Tuning an antibody Fv against a Rho termination factor-like domain protein

The surface this antibody covers has two main parts: a helix bearing tryptophans, and a run of strands and loops whose backbone is open to hydrogen bonding. It belongs to a Rho termination factor-like N-terminal domain-containing protein from Bacillota. All structures and binding effects described here are computed, and only experiments could confirm them.

Target sequence: MILGVSILAKIYAPNKGYAGVTAGVSFSNGVGETEDKWLIQWFKNKGYKVVEEKKLEELTVAELRKMAAEKGIEGYSDMRKAELIKTLEG

Starting antibody: VH: QVQLVQSGAEVKKPGSSVKVSCKASGYTFTDYFMSWVRQAPGQGLEYLGYIDPEQDLANYNEKFKGRVTITADKSTSTAYMELSSLRSEDTAVYYCARQPIFSGGPGGKYVWGQGTMVTVSS VL: DVVMTQSPLSLPVTLGQPASISCRSSQSLLNPNGILALNWFQQRPGQSPRRLIYKASDRDSGVPDRFSGSGSGTDFTLKISRVEAEDVGVYYCMQNVQSQITFGQGTKLEIK

Modelled complex:
């Protein structure tokens, strides 16, 4: 089981060129990131596109391999942690 | 002329509640967060929480969750902070502050109310 | 909880001399996009606080250029290049890297 994994959210501003700070979140080229659950909900309520994903760097290799297996990724048992993370993000 | 005008000083007994008001003028009330900060005599600043008046969505300092309620009335441009189960340690000046959602420029500035002294004594 | 620790807590300074205030955070204040979520506030005697610095180093409008902020990660500094009488007060650092905002305990600047 994956315990204690933080959620990292990418927040997409309506203006794809937006650069600035909104609600304490820094945006570059219309994209901001936050792990803050209250802010994630706040942006969702405002109608921003929000894409949530787990912070893979906080997981063990065993946990990353389990995720890779669930996604049908081949060769995961031979991958180093960095390779697993890159593959799961990609 | 952005102004935040708070309700007057209050003297309360332990175990009671206090509700402090903060009337905003000179700007669009729903374009900013409204935060609440307190300062006990001779002590530093302590954050209580804030509200987005547009969403009616409040975020609280976990230390005070369960005792603090922050609300906003869009029709009167007024924010409220209510603190229940008062103790002597809650004696403080309570400030409302307009908290910028967007940083930089004139619209990115904090504006503070004058403060409301709340004294809790038996 | 992000704990903010200031030093010194009391800072007597001779007029015209520089002053330096340190603030350390228990966690990095670096947002994923490289923005430092560290702010400095000034509270003059008998007044409400006002923000001086945001993003660790950006002065708010109307703040004299003798105030400067610097730092990275968890270690931040507010400097006053030449202390003036109007600078007397308490200075607070504040983090907003997350919505659970916290302040440092304050540094009282006095003219000696």
């Amino acid at each position: 089981m994956i315990l204690g994994v933080s959620i990292l959210a990418k927040i997409y501003a309506p203006n794809k060129g937006y650069a600035g700070v909104t609600a304490g979140v820094s945006f570059s080229n219309g994209v901001g990131e936050t792990e803050d659950k209250w802010l994630i909900q706040w942006f969702k309520n405002k109608g921003y596109k929000v894409v949530e994903e787990k912070k893979l760097e906080e997981l063990t290799v065993a946990e990353l391999r389990k995720m890779a297996a669930e996604k049908g990724i081949e060769g995961y048992s031979d991958m180093r942690k960095a390779e697993l993370i890159k593959t799961l993000e990609g | 002329q952005v102004q935040l005008v708070q309700s007057g000083a209050e003297v309360k007994k332990p175990g009671s509640s206090v509700k402090v008001s903060c009337k905003a003028s000179g700007y669009t009330f729903t374009d900013y967060f409204m935060s609440w900060v307190r300062q006990a005599p001779g002590q530093g600043l302590e954050y209580l929480g804030y509200i987005d008046p547009e969403q009616d969505l409040a975020n609280y300092n976990e230390k005070f969750k369960g005792r603090v309620t922050i609300t906003a009335d869009k029709s009167t441009s007024t924010a409220y902070m209510e603190l229940s189960s008062l103790r002597s340690e809650d004696t403080a000046v309570y400030y409302c502050a307009r908290q910028p959602i967007f940083s930089g420029g004139p619209g990115g500035k904090y504006v503070w109310g004058q403060g409301t002294m709340v004294t809790v004594s038996s | 909880d992000v704990v903010m620790t200031q030093s010194p807590l009391s800072l007597p300074v001779t007029l015209g001399q520089p002053a330096s205030i340190s603030c350390r955070s228990s966690q990095s204040l670096l947002n994923p996009n490289g923005i430092l979520a560290l702010n400095w506030f000034q509270q003059r005697p008998g007044q409400s606080p006002r923000r001086l610095i945001y993003k660790a180093s950006d002065r708010d409008s109307g703040v004299p250029d003798r105030f400067s902020g610097s730092g990275s990660g968890t270690d931040f500094t507010l400097k006053i290049s030449r202390v003036e009488a109007e600078d007397v007060g308490v200075y607070y650092c504040m983090q907003n890297v997350q919505s659970q905002i916290t302040f440092g305990q304050g540094t009282k600047l006095e003219i000696k």

Numbering runs sequentially along each chain, and residues without a heavy-chain or light-chain label belong to the target. At the start, the heavy chain surrounds W38 and W42 on the helix, while its third loop follows V21 to A23. The light chain covers S26 and reaches D36. Each step makes one or more swaps in the best design so far.

In the first step, heavy-chain F33V/light-chain S99Y is predicted to render the antibody far less potent at binding. The heavy-chain phenylalanine lies against A23, W38 and W42, and the light-chain serine hydrogen-bonds to D36. Valine may leave a hollow and tyrosine may crowd the aspartate, but the variant cannot be placed reliably, and neither swap can be blamed alone.

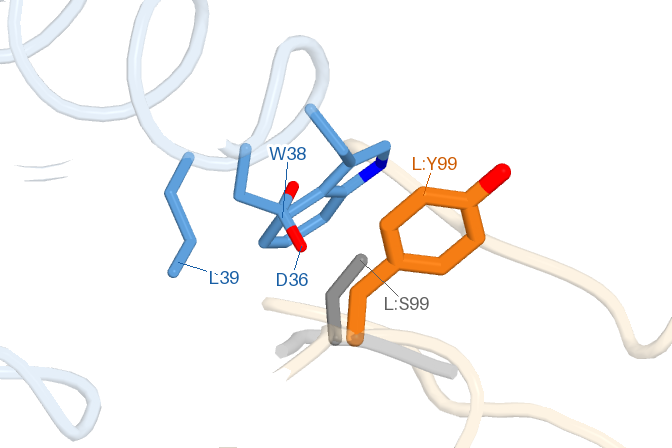
Light-chain S99Y is overlaid on the earlier pose near D36, W38 and L39, with the old side chain gray, the new one orange and target residues blue. In every panel, a dashed line is a polar contact in that particular model; the description keeps to bonds found in a majority of the models.

The heavy-chain F33L/light-chain I35H variant's modelled grip is far looser than before. Leucine removes the aromatic ring beside the tryptophans, while histidine puts a polar ring where isoleucine rests on S26. Either could spoil the fit, and no dependable structure emerges to separate them. The starting design stays.

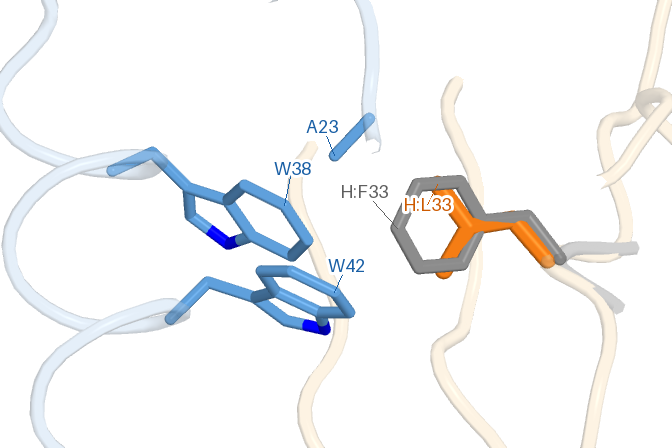
Heavy-chain F33L is overlaid on the earlier pose beside A23, W38 and W42.

Relative to the starting design, light-chain N31Q is predicted to bind better. The asparagine, in the first light-chain loop, only grazes G24. Glutamine hydrogen-bonds to the G24 backbone and rests against S26, so its extra methylene probably brings the same amide within reach of a partner. This swap is carried forward.

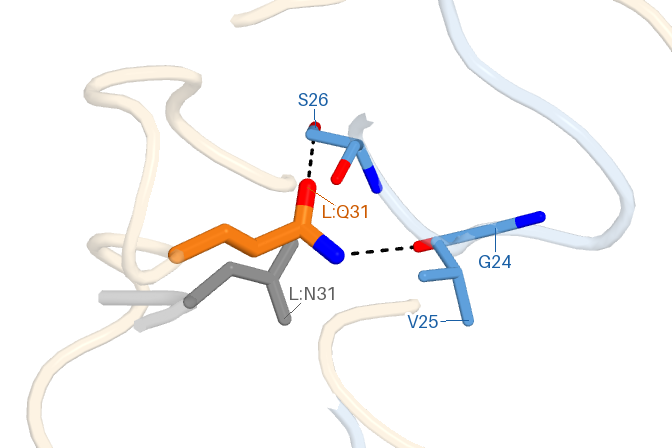
Light-chain N31Q is shown with G24, V25 and S26.

For heavy-chain S103T/light-chain Q98N, the takeaway is that predicted binding improves. Threonine keeps serine's backbone hydrogen bond and packing with V21, and its branched shape may favor an extended backbone. In the third light-chain loop, asparagine settles against D36, which glutamine only brushes, although light-chain N33 loses its packing with F27 and S28. The pair is kept, with the credit undivided.

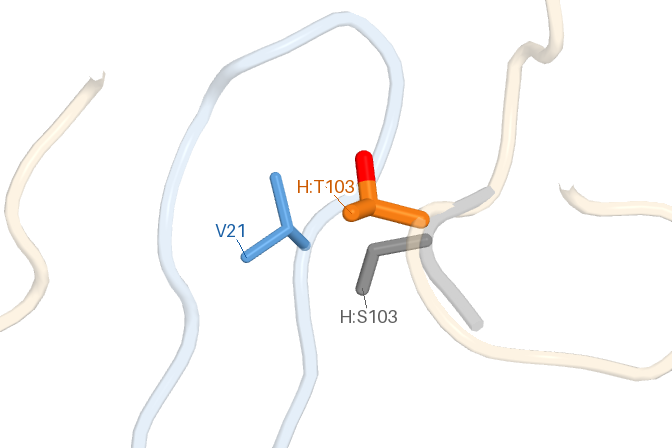
Heavy-chain S103T is shown beside V21.

Set against the best design so far, heavy-chain Q55L comes out far worse in predicted binding. This glutamine in the second heavy-chain loop hydrogen-bonds to N45 and the W42 backbone, and lies along W42, N45 and K46. The variant has no reliable placement. Leucine plausibly puts branched, nonpolar bulk against polar groups that it cannot satisfy, and the swap is dropped.

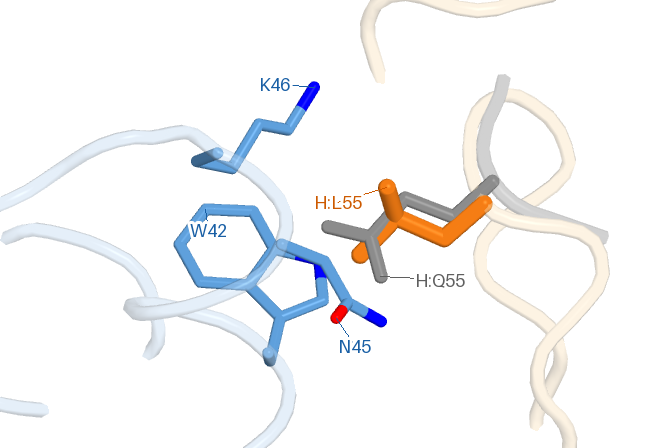
Heavy-chain Q55L is overlaid on the earlier pose near W42, N45 and K46.

Heavy-chain L57I/N59S is expected to make the antibody far less potent at binding. The leucine touches both W38 and W42, and the asparagine also leans on W38. Moving the branch of one side chain and shortening the other may loosen this enclosure, though there is no trustworthy structure to check. Neither swap is kept.

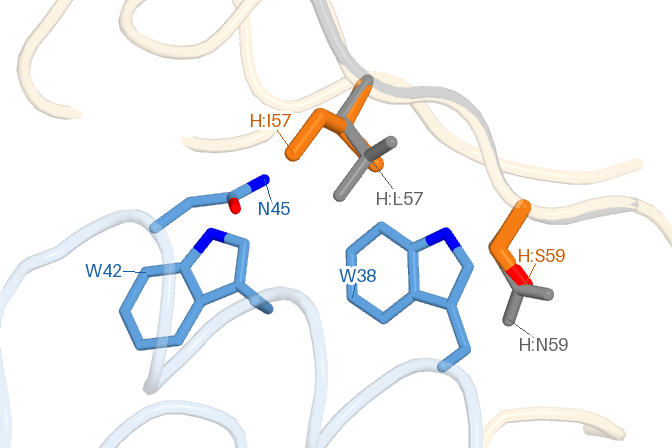
Heavy-chain L57I/N59S is overlaid on the earlier pose near W38, W42 and N45.

The light-chain N98K variant's computed grip is about as tight as before. Asparagine sits against D36, whereas lysine makes only glancing contact. A positive charge near an aspartate can look attractive, but no salt bridge appears here, and the asparagine stays.

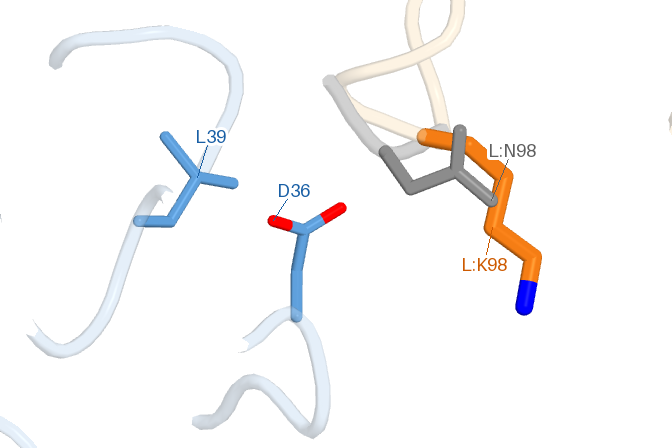
Light-chain N98K is shown with D36 and L39.

Relative to the best design so far, heavy-chain Q55W/L57Y is predicted to bind far worse. Large rings replace both the glutamine that bonds to the helix and the leucine that lies on its tryptophans. The complex cannot be modelled with confidence, so crowding is only a likely explanation. The pair is discarded.

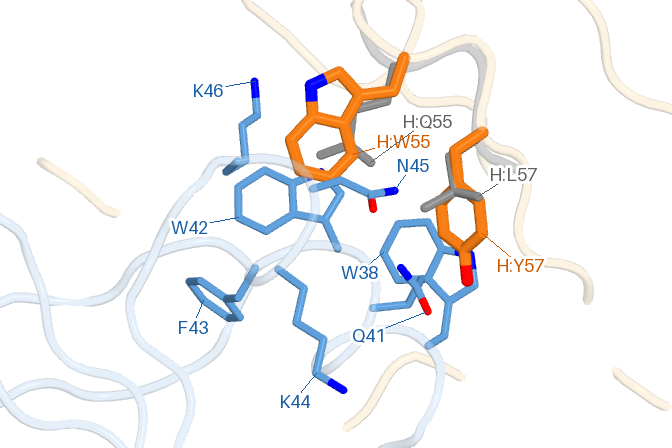
Heavy-chain Q55W/L57Y is overlaid on the earlier pose beside W38, W42, N45 and K46.

With heavy-chain F33W/light-chain N33L, predicted binding deteriorates sharply. The new tryptophan touches A23, W38 and W42, just as phenylalanine does. The leucine touches S28 but gives up asparagine's hydrogen bonds to S26 and the F27 backbone, and light-chain Q31 loses its packing with S26. These losses offer an explanation, but the larger heavy-chain ring is not cleared, and both swaps are dropped.

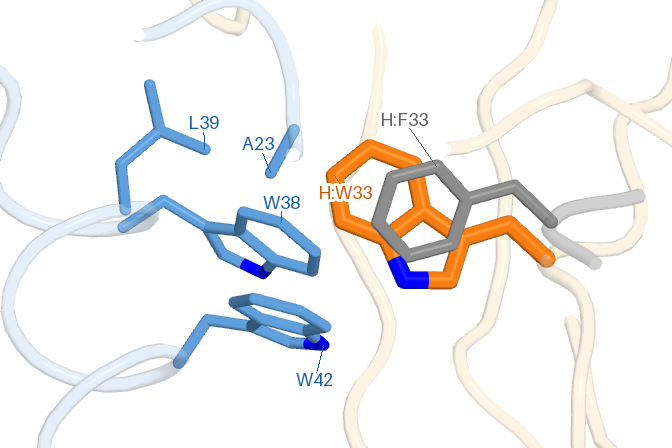
Heavy-chain F33W is shown with A23, W38, L39 and W42.

Compared with the best design so far, heavy-chain Q55S comes out roughly equivalent in predicted binding. Serine scarcely reaches W42 and loses glutamine's hydrogen bonds, while heavy-chain L57 gains contact with Q41. Those bonds therefore seem dispensable, and leucine's earlier penalty more likely reflects ill-suited bulk. Glutamine is retained.

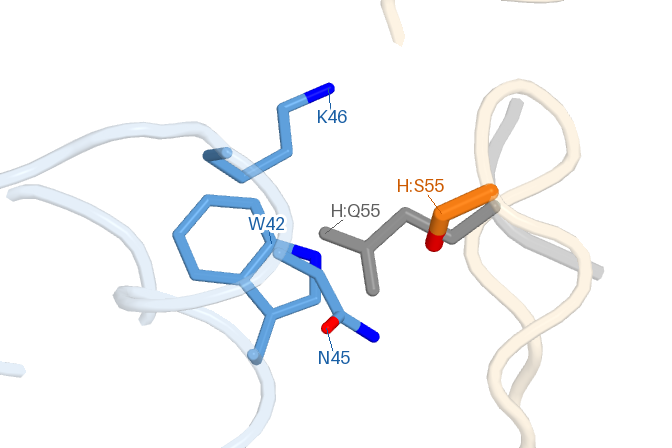
Heavy-chain Q55S is shown with W42, N45 and K46.

Heavy-chain T103E/light-chain I35V is predicted to render the antibody more potent at binding. Glutamate keeps the backbone hydrogen bond and packing with V21, and valine still rests on S26. The new contacts arise elsewhere: light-chain Q31 bonds to the S26 backbone, light-chain N33 touches S28, and light-chain K55 touches V21. The loops may be settling more closely onto the strands. Both swaps are carried forward.

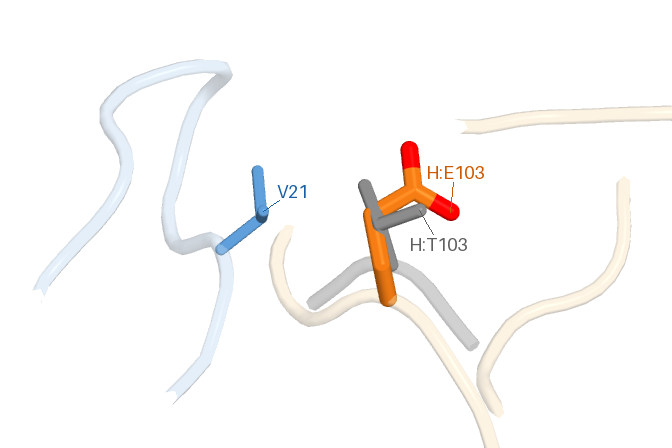
Heavy-chain T103E is shown beside V21.

The heavy-chain Y50V/light-chain V35A variant's modelled grip is much the same as before. Valine still meets W38 in place of tyrosine, while alanine nearly loses S26. Also gone are the salt bridge from heavy-chain D52 to K46 and the packing of heavy-chain I101 with A23 and light-chain S99 with W38. The contacts do not explain why this costs so little. The pair is not adopted.

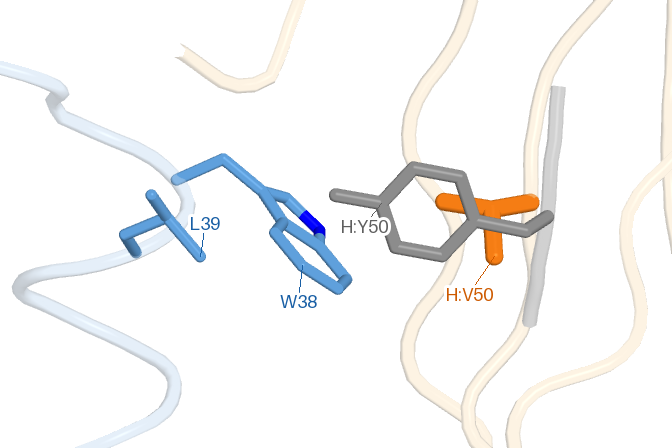
Heavy-chain Y50V is shown with W38 and L39.

Relative to the best design so far, heavy-chain Q55M/I101Y is expected to bind far worse. Methionine replaces the amide at the helix with a long nonpolar chain. Tyrosine replaces an isoleucine that fits against A23 and W42 and pairs backbone to backbone with A23, where a ring may be too large. No credible placement distinguishes these effects, and neither swap is kept.

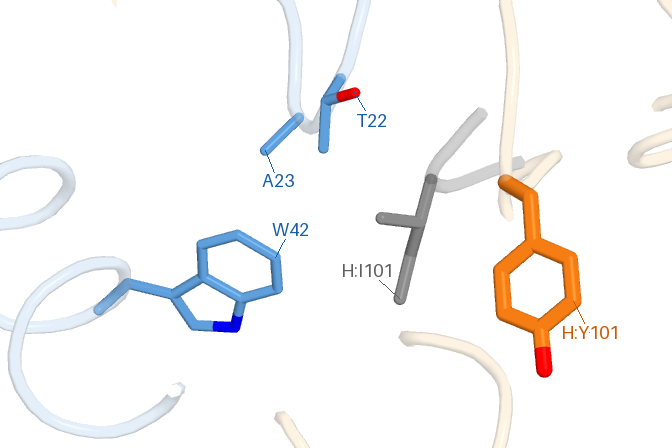
Heavy-chain I101Y is overlaid on the earlier pose near T22, A23 and W42.

For light-chain Q31Y, the upshot is that predicted binding deteriorates. Tyrosine keeps a hydrogen bond to the G24 backbone and spreads across G24, V25 and S26, but lacks glutamine's bond to the S26 backbone. Broader contact apparently does not replace an amide that can both donate and accept hydrogen bonds through separate atoms. Glutamine stays.

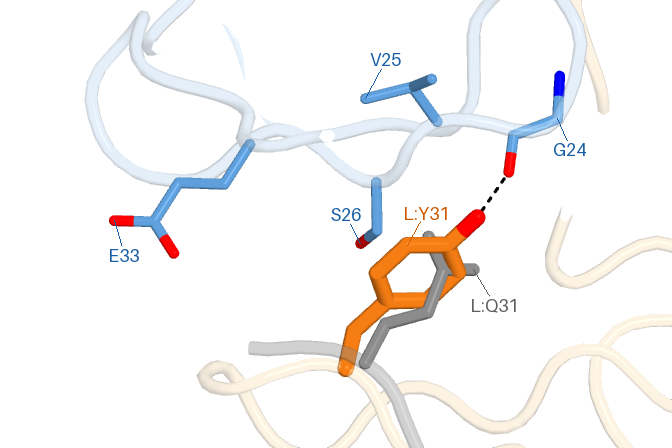
Light-chain Q31Y is shown with G24, V25, S26 and E33.

Weighed against the best design so far, heavy-chain Q55K/F102S comes out far worse in computed binding. Lysine removes the amide that bonds to W42 and N45 and may be repelled by K46, while serine removes the ring lying on T22. With no reliable structure, either or both could be responsible. The pair is dropped.

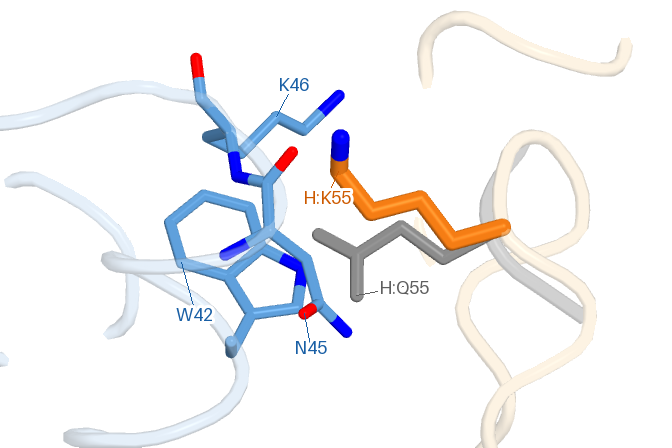
Heavy-chain Q55K is overlaid on the earlier pose near W42, N45 and K46.

Heavy-chain Y50R/light-chain V35I is predicted to leave the antibody about equally potent at binding. Arginine lies against W38 as tyrosine does, and isoleucine, like valine, touches S26. Restoring isoleucine without evident cost hints that heavy-chain T103E drives the earlier gain, although the arginine could mask a loss. The best design so far is unchanged.

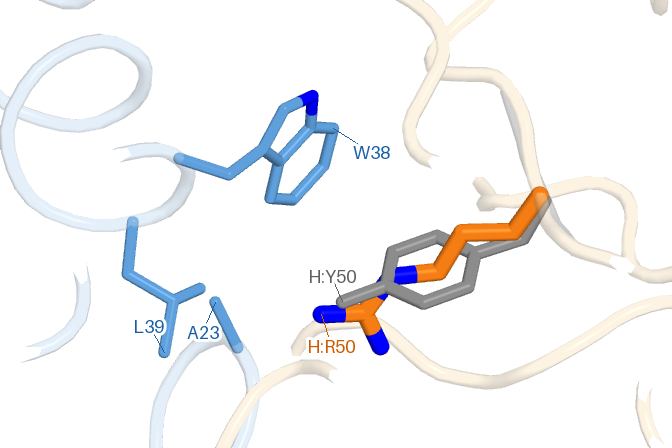
Heavy-chain Y50R is shown with A23, W38 and L39.

The light-chain N98Q variant's predicted grip is about the same as before, although glutamine only skims D36 where asparagine rests against it. This reversal suggests that heavy-chain S103T is the more useful half of its pair, with the caution that the surrounding design has since changed. Asparagine is retained.

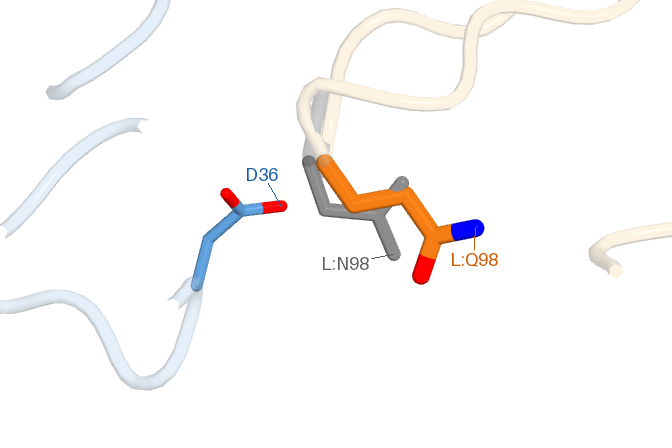
Light-chain N98Q is shown beside D36.

The best design overall carries heavy-chain S103E and light-chain N31Q/I35V/Q98N. It is predicted to bind far better than the start, and its interface is modelled with confidence.

Final antibody: VH: QVQLVQSGAEVKKPGSSVKVSCKASGYTFTDYFMSWVRQAPGQGLEYLGYIDPEQDLANYNEKFKGRVTITADKSTSTAYMELSSLRSEDTAVYYCARQPIFEGGPGGKYVWGQGTMVTVSS VL: DVVMTQSPLSLPVTLGQPASISCRSSQSLLQPNGVLALNWFQQRPGQSPRRLIYKASDRDSGVPDRFSGSGSGTDFTLKISRVEAEDVGVYYCMQNVNSQITFGQGTKLEIK

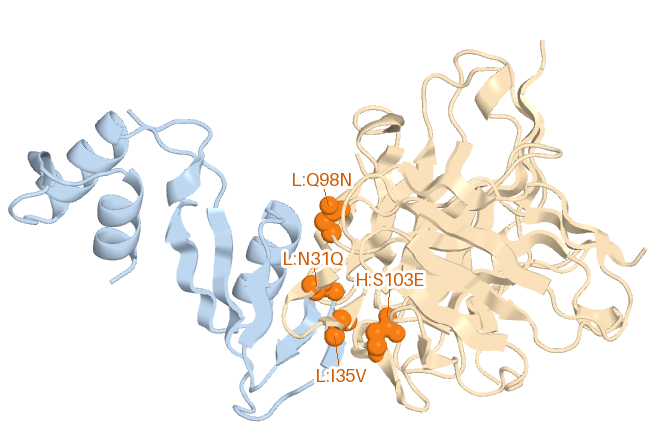
The whole final complex is shown with the target pale blue, the antibody pale orange and side chains that differ from the start as orange spheres.

At the helix, the predictions favor keeping a hydrophobic enclosure around W38 and W42, built from heavy-chain F33, L57 and I101, although the evidence for each comes from paired swaps. Heavy-chain D52 and E54 complement K46 but are never varied. Heavy-chain position 55 suits glutamine or the small, polar serine. Leucine is best avoided there, and tryptophan, methionine and lysine are suspect.

Along the strands, the predictions favor hydrogen bonds to the target's backbone. That means glutamine rather than asparagine or tyrosine at light-chain position 31, and probably asparagine at light-chain position 33. It also means preserving the third heavy-chain loop's pairing with V21 and A23, with heavy-chain F102 on T22 and glutamate at heavy-chain position 103. Heavy-chain position 50 and light-chain position 98 are permissive, and light-chain position 35 appears to accept aliphatic side chains of several sizes, so these are the safest places to vary.